# Exploring a minibinder's interface with the ribonuclease P protein

The target was the ribonuclease P protein component from Saprospira: MSDFSFPKKERLKQRKAIQAIFAARQSLGSYPIRIFYRLQPRAQGEPAILQGVSVAKRKFKKAPDRNLLKRRLREAYRLNKPNWLASLPHEGLQLQMMWVYLGHKAEPLSSIQKAAEKSRLKLQQKLAEEATF

The starting design was a 91-residue minibinder: NSDGLILAYLDNLIAVTGLSEKEVLKLLTPAEVRAYRRAQKRAGKMPAESDYDKLDDIVDRLWEKYPDDPKAFIKAMGKAMREELGINFDD

The two are predicted to dock like this:
Amino acid sequence: MSDFSFPKKERLKQRKAIQAIFAARQSLGSYPIRIFYRLQPRAQGEPAILQGVSVAKRKFKKAPDRNLLKRRLREAYRLNKPNWLASLPHEGLQLQMMWVYLGHKAEPLSSIQKAAEKSRLKLQQKLAEEATF
Amino acid sequence: NSDGLILAYLDNLIAVTGLSEKEVLKLLTPAEVRAYRRAQKRAGKMPAESDYDKLDDIVDRLWEKYPDDPKAFIKAMGKAMREELGINFDD
């Protein structure tokens, strides 16, 4: 039960970190999700993964609709967090992710979970390739 | 019906390049812009899951090839939509 928590310290919220993720221009995904990411050395006491979510106001004008999608994105991450942690090549790394919702409709949690798992498998492979250099 | 794929195509271009919708539309062909506008209005059918998977893989591959050239990336994507996904933007 405890391993499915998503405490605030694991949420990506620093503006400079978010800007750096998008500036790195590294992304992959499975529609309706695109994940922008950076891999950084992990400082002592820091979480292994920071995750943030984004839903565009341009596509979803009503705040409740955006908040529902943000909750579904966070839940899809939270419910699969052990597998995300296992995707890191070694303990010295921190993965920073921004999950961007691209869909035009509010997809159910099950569809978001499926897209997230496809994205995780792609990212795991990409991280393994980068770690060998 | 290609509307869902065309919407997903444009959504990916905007997200991946970091350009605004307006900036992306300026780099598309007129046929692509018209197809996007029609797809927005029609709220078309959901494409097959395998078609979305193909689109996602094309985006990942081409962005890796053109990471510092959004114009070349968008041009290559338009070609791939026609050649690999069989999209006809002129309908």

The target's site combined strand residues such as Arg34, loop residues such as Arg25, Tyr31 and His104, and a helix bearing Lys114, Lys118, Lys122 and Lys126. The binder met this basic surface mainly through helices 1 and 4. All structures and effects on binding were computed, not measured.

## Trial 1: E49Q

The binder's Glu49, in helix 4, formed salt bridges with the target's Lys114 and Lys118. After E49Q, predicted affinity was about the same, and the starting design was kept. Gln49 only grazed the target, suggesting that those bridges had contributed little.

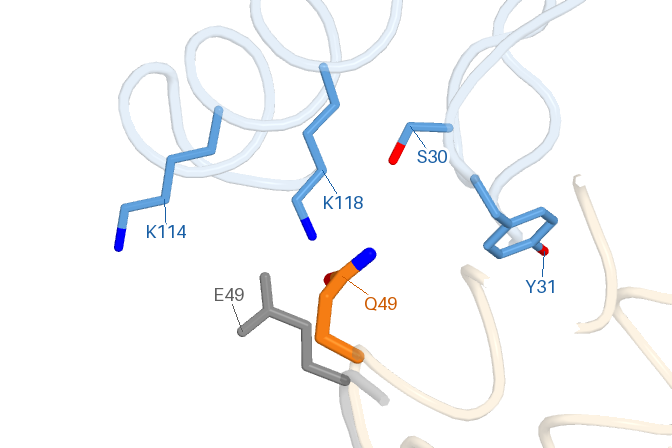
E49Q (old side chain gray, new orange) is shown with the target's Ser30, Tyr31, Lys114 and Lys118 (blue). These views use one predicted model apiece and draw its polar contacts as dashes; the discussion ignores those that don't recur across predictions.

## Trial 2: L7M

Leu7, in binder helix 1, rested against the target's His104. Introducing L7M loosened modelled binding. Met7 touched the same histidine, so the contacts did not explain the decline.

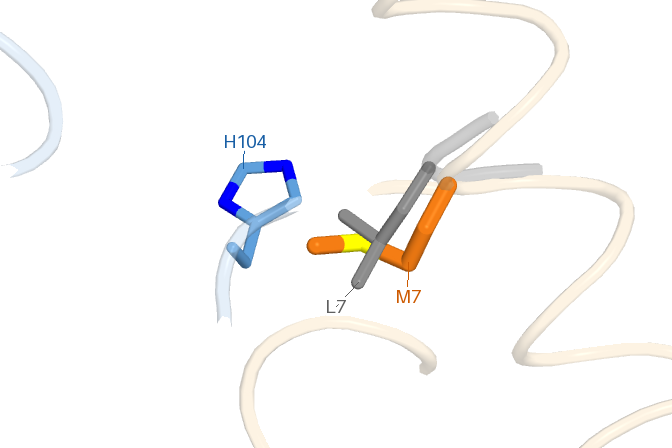
L7M is shown with the target's His104.

## Trial 3: D11A

Asp11, in binder helix 1, nestled against and hydrogen-bonded to the target's Tyr31 and His104, and formed a salt bridge with its Lys59. Computationally, D11A was a neutral change, and it was not adopted.

Ala11 gave up those interactions and met the target's Leu102, which the binder's Ala15 no longer touched. Avoiding the cost of stripping water from a carboxylate may have offset the lost bonds.

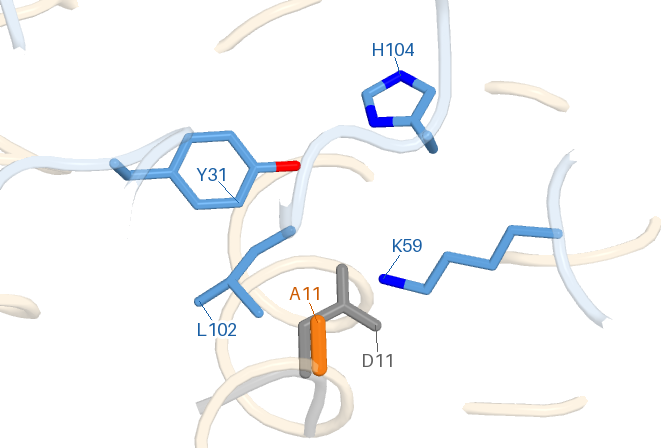
D11A is shown with the target's Tyr31, Lys59, Leu102 and His104.

## Trial 4: W63D

The binder's Trp63, in helix 4, lay against the target's Arg25 and hydrogen-bonded to its backbone. The predicted outcome of W63D was a loss of affinity. Asp63 only skimmed the target's Arg25, Ser27 and Arg34, apparently offering nothing to replace tryptophan's contacts.

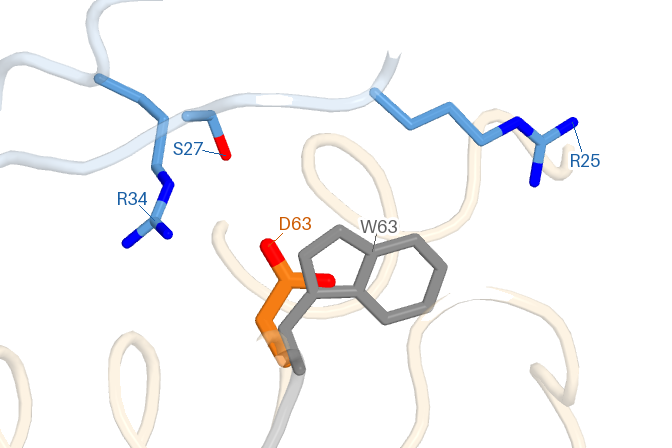
W63D is shown with the target's Arg25, Ser27 and Arg34.

## Trial 5: V59D

Val59, in binder helix 4, lightly touched the target's Arg34. As a result of V59D, computed affinity fell. Asp59 remained at the fringe of that arginine without forming a salt bridge, so it may have introduced an uncompensated charge.

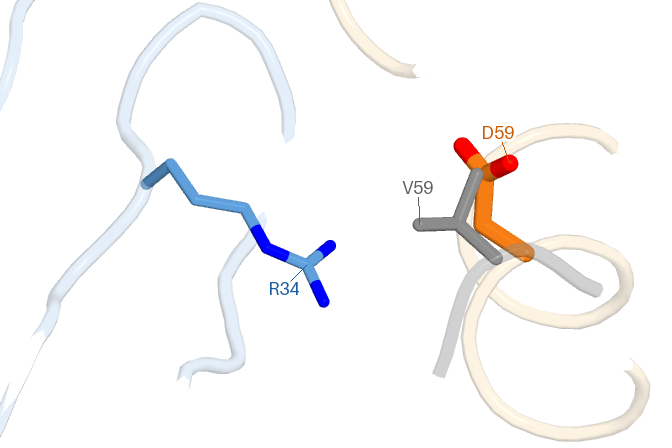
V59D is shown with the target's Arg34.

## Trial 6: D11K

This substitution reversed the charge of binder Asp11, the partner of the target's Tyr31, Lys59 and His104. With D11K, interaction was predicted to be disfavored. Lys11 lost the hydrogen bonds and pressed against the target's Lys59, probably adding a repulsion that alanine had avoided.

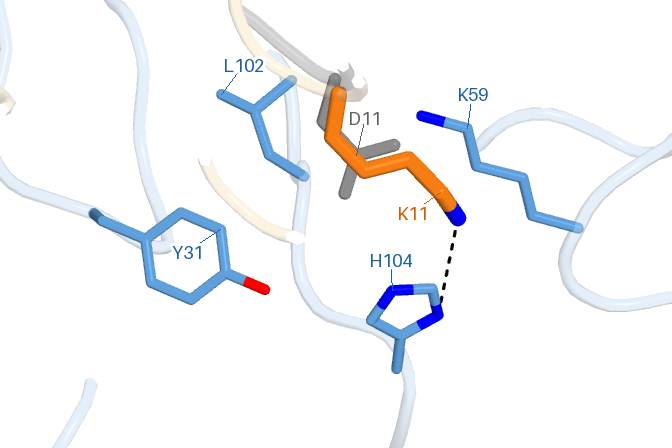
D11K is shown with the target's Tyr31, Lys59, Leu102 and His104.

## Trial 7: P70E

Pro70, in binder helix 5, had no consistent contact with the target. After P70E, predicted affinity was essentially unchanged, and proline stayed. Glu70 did form a salt bridge with the target's Arg25, but competition from water may have limited its value.

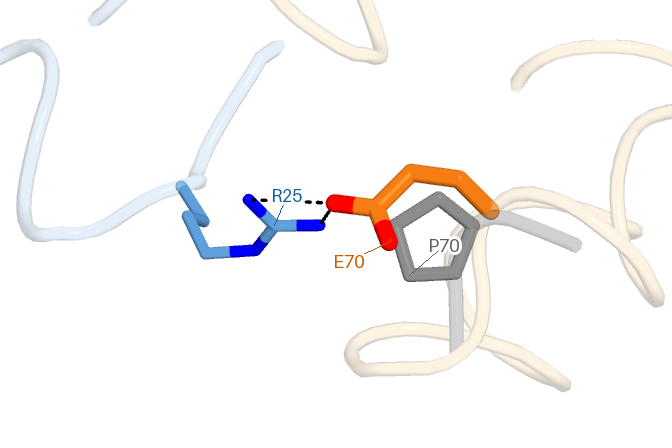
P70E is shown with the target's Arg25.

## Trial 8: A15L

The binder's Ala15, in helix 1, sat against the target's Leu102. Building in A15L greatly loosened modelled binding.

Leu15 reached the target's Arg34, Phe36, Val100 and Leu102, but other contacts shifted. Binder Asp11 lost its hydrogen bond to Tyr31 and its packing against His104, and replaced binder Glu21 as the partner of the target's Arg58. The extra bulk probably pushed the interface out of alignment.

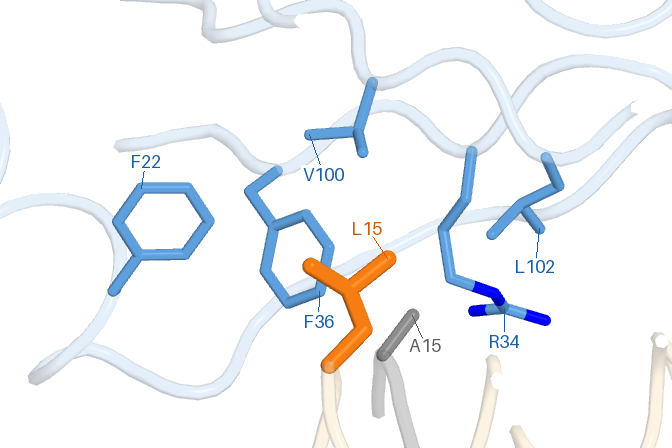
A15L is shown with the target's Phe22, Arg34, Phe36, Val100 and Leu102.

## Trial 9: D11V

A branched hydrophobic side chain replaced binder Asp11, which bonded with the target's Tyr31, Lys59 and His104. In the calculations, D11V was a setback. Val11 only brushed those residues and Leu102. It seemingly offered neither aspartate's polar bonds nor alanine's easy fit.

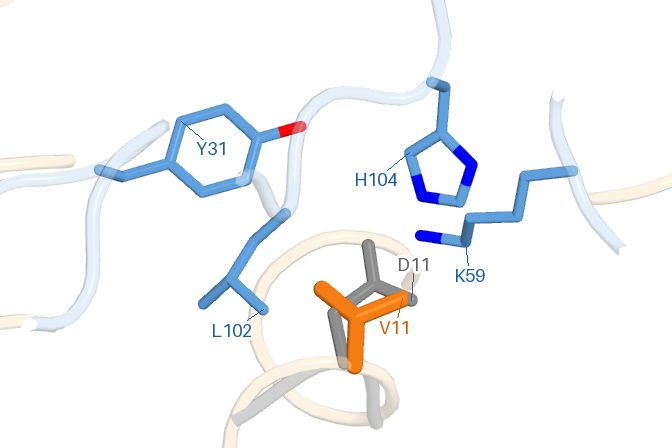
D11V is shown with the target's Tyr31, Lys59, Leu102 and His104.

## Trial 10: D56Q

Asp56, in binder helix 4, lay along the target's Gly29, Ser30 and Tyr31, hydrogen-bonding to the Tyr31 backbone. The prediction for D56Q was reduced affinity.

Gln56 still touched Gly29 and Ser30 but lost Tyr31. Binder Asp53 gained a hydrogen bond to Ser30, while Asp11 lost hold of His104. The shorter aspartate probably helped position both binder helices.

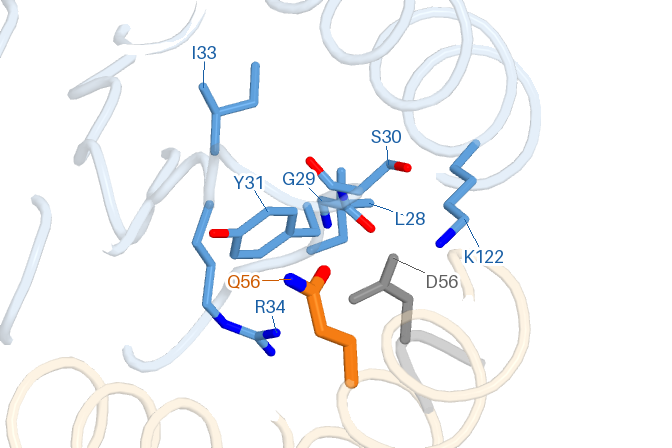
D56Q is shown with target residues including Gly29, Ser30 and Tyr31.

## Trial 11: N12V

Asn12, in binder helix 1, made glancing contact with the target's Tyr31, Arg34 and Leu102. N12V lowered computed affinity. Val12 still grazed Tyr31 and Leu102, leaving no clear explanation in the contacts.

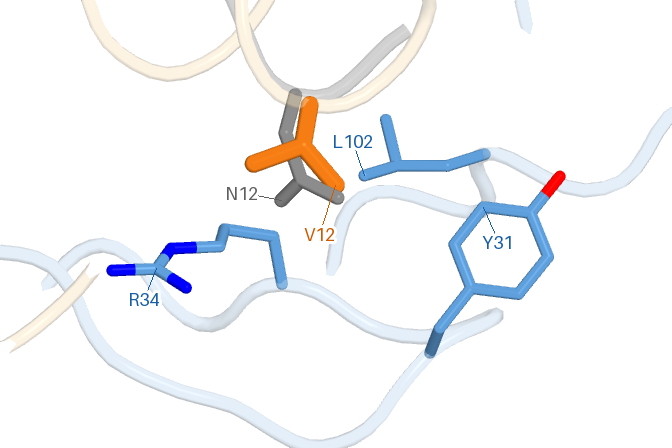
N12V is shown with the target's Tyr31, Arg34 and Leu102.

## Trial 12: D53E

The binder's Asp53, in helix 4, formed a salt bridge with the target's Lys118. With D53E, the interaction was expected to be less favorable. Glu53 kept the bridge, so the contacts revealed no cause, though a longer side chain may cost more to immobilize.

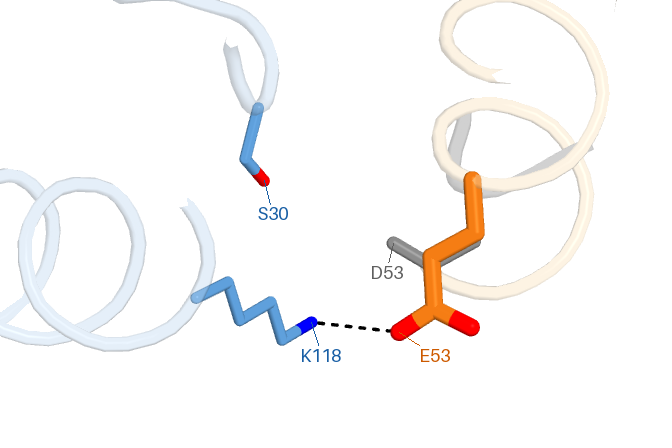
D53E is shown with the target's Ser30 and Lys118.

## Trial 13: M46K

Met46, in a binder loop, just reached the target's Glu107. After M46K, predicted affinity was higher, and this became the best design so far. Lys46 formed a salt bridge with Glu107, probably helping by matching an acidic spot on a mostly basic surface.

The backbone hydrogen bond from binder Thr17 to the target's Arg25 disappeared. It had also vanished in neutral and unfavorable trials, making it a poor guide to outcome.

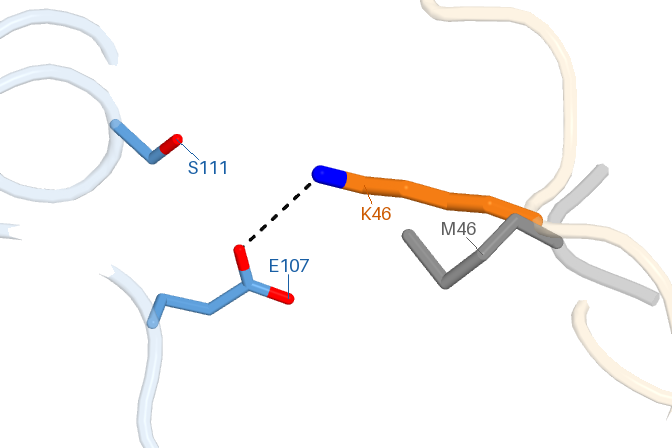
M46K is shown with the target's Glu107 and Ser111.

## Trial 14: V59Y

In the best design so far, now carrying Lys46, binder Val59 sat against the target's Arg34. Adding V59Y sharply weakened modelled binding. Tyr59 made only slight contact with Arg34, and binder Asp11 shifted its packing from the target's Tyr31 toward Lys59. Together with V59D, this suggested that the position suited a compact, nonpolar side chain.

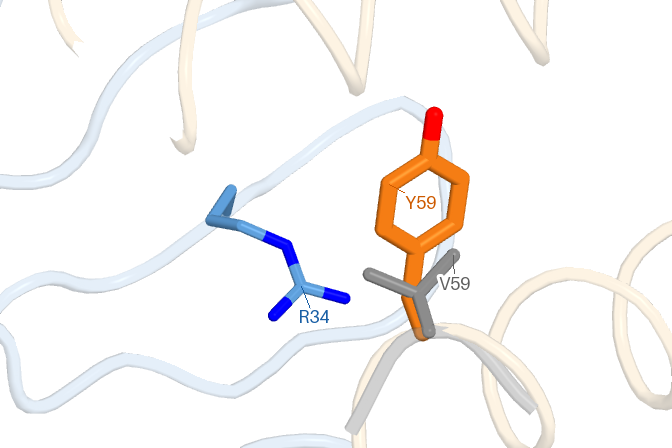
V59Y is shown with the target's Arg34.

## Trial 15: V16A

Val16, in binder helix 1, also leaned on the target's Arg34. By prediction, V16A was a step backward. Ala16 scarcely reached the target's Arg34 and Phe36, probably leaving space that valine had filled.

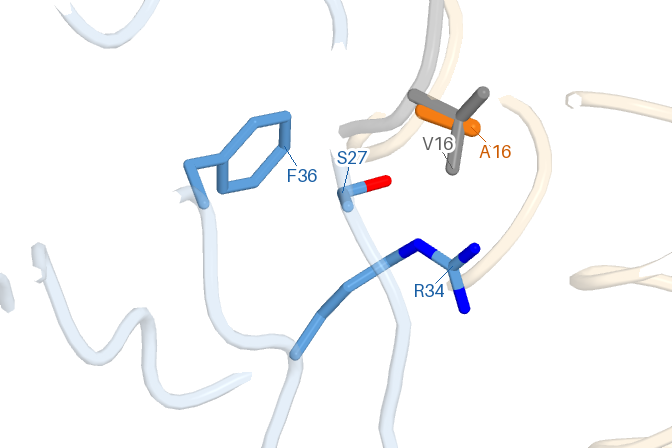
V16A is shown with the target's Ser27, Arg34 and Phe36.

## Trial 16: W63N

Binder Trp63 still lay against the target's Arg25 and hydrogen-bonded to its backbone. The predicted outcome of W63N was a gain of affinity, and it was carried forward with M46K.

Asn63 exchanged the Arg25 contacts for a hydrogen bond to the target's Ser27. The similarly sized aspartate had made no such bond in the starting design, so the neutral amide, which can both donate and accept hydrogen bonds, probably mattered more than the smaller size.

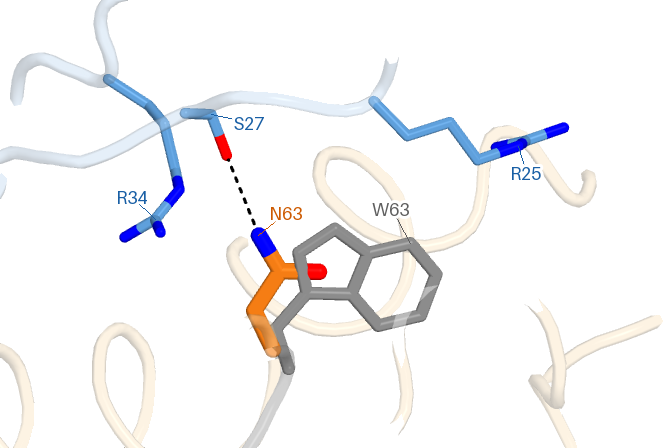
W63N is shown with the target's Arg25, Ser27 and Arg34.

## The final design

The best design overall carried M46K/W63N and had a confidently modelled interface. It was predicted to bind far better than the start: NSDGLILAYLDNLIAVTGLSEKEVLKLLTPAEVRAYRRAQKRAGKKPAESDYDKLDDIVDRLNEKYPDDPKAFIKAMGKAMREELGINFDD

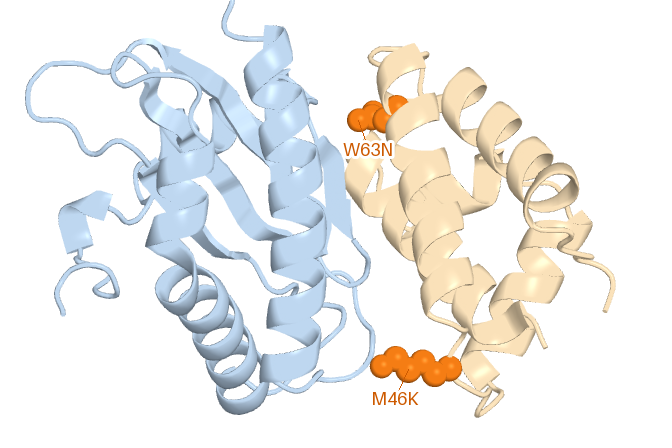
The final complex is shown with the target pale blue, the binder pale orange and the M46K/W63N side chains as orange spheres.

## What this target wants

The predictions favored close-fitting side chains across the target's Tyr31, Arg34, Leu102 and His104. On the binder, that meant leucine at 7, alanine at 15, valine at 16 and 59, and aspartate at 56 to engage the Tyr31 backbone. Position 11 accepted aspartate or alanine, and asparagine outperformed valine at 12.

Acidic residues along binder helix 4 complemented the target's lysines, with aspartate preferred over glutamate at 53. The charge at 49 appeared dispensable, while Asp57, Asp60 and Glu64 went untested. The predicted gains came from specific polar pairings: binder Lys46 with target Glu107, and binder Asn63 with target Ser27.

The predictions argued against bulk at binder positions 15 and 59, trimming 16, lysine or valine at 11, and aspartate at 59 or 63. Even on this basic target, they favored matching each side chain to its neighbors over simply adding negative charge.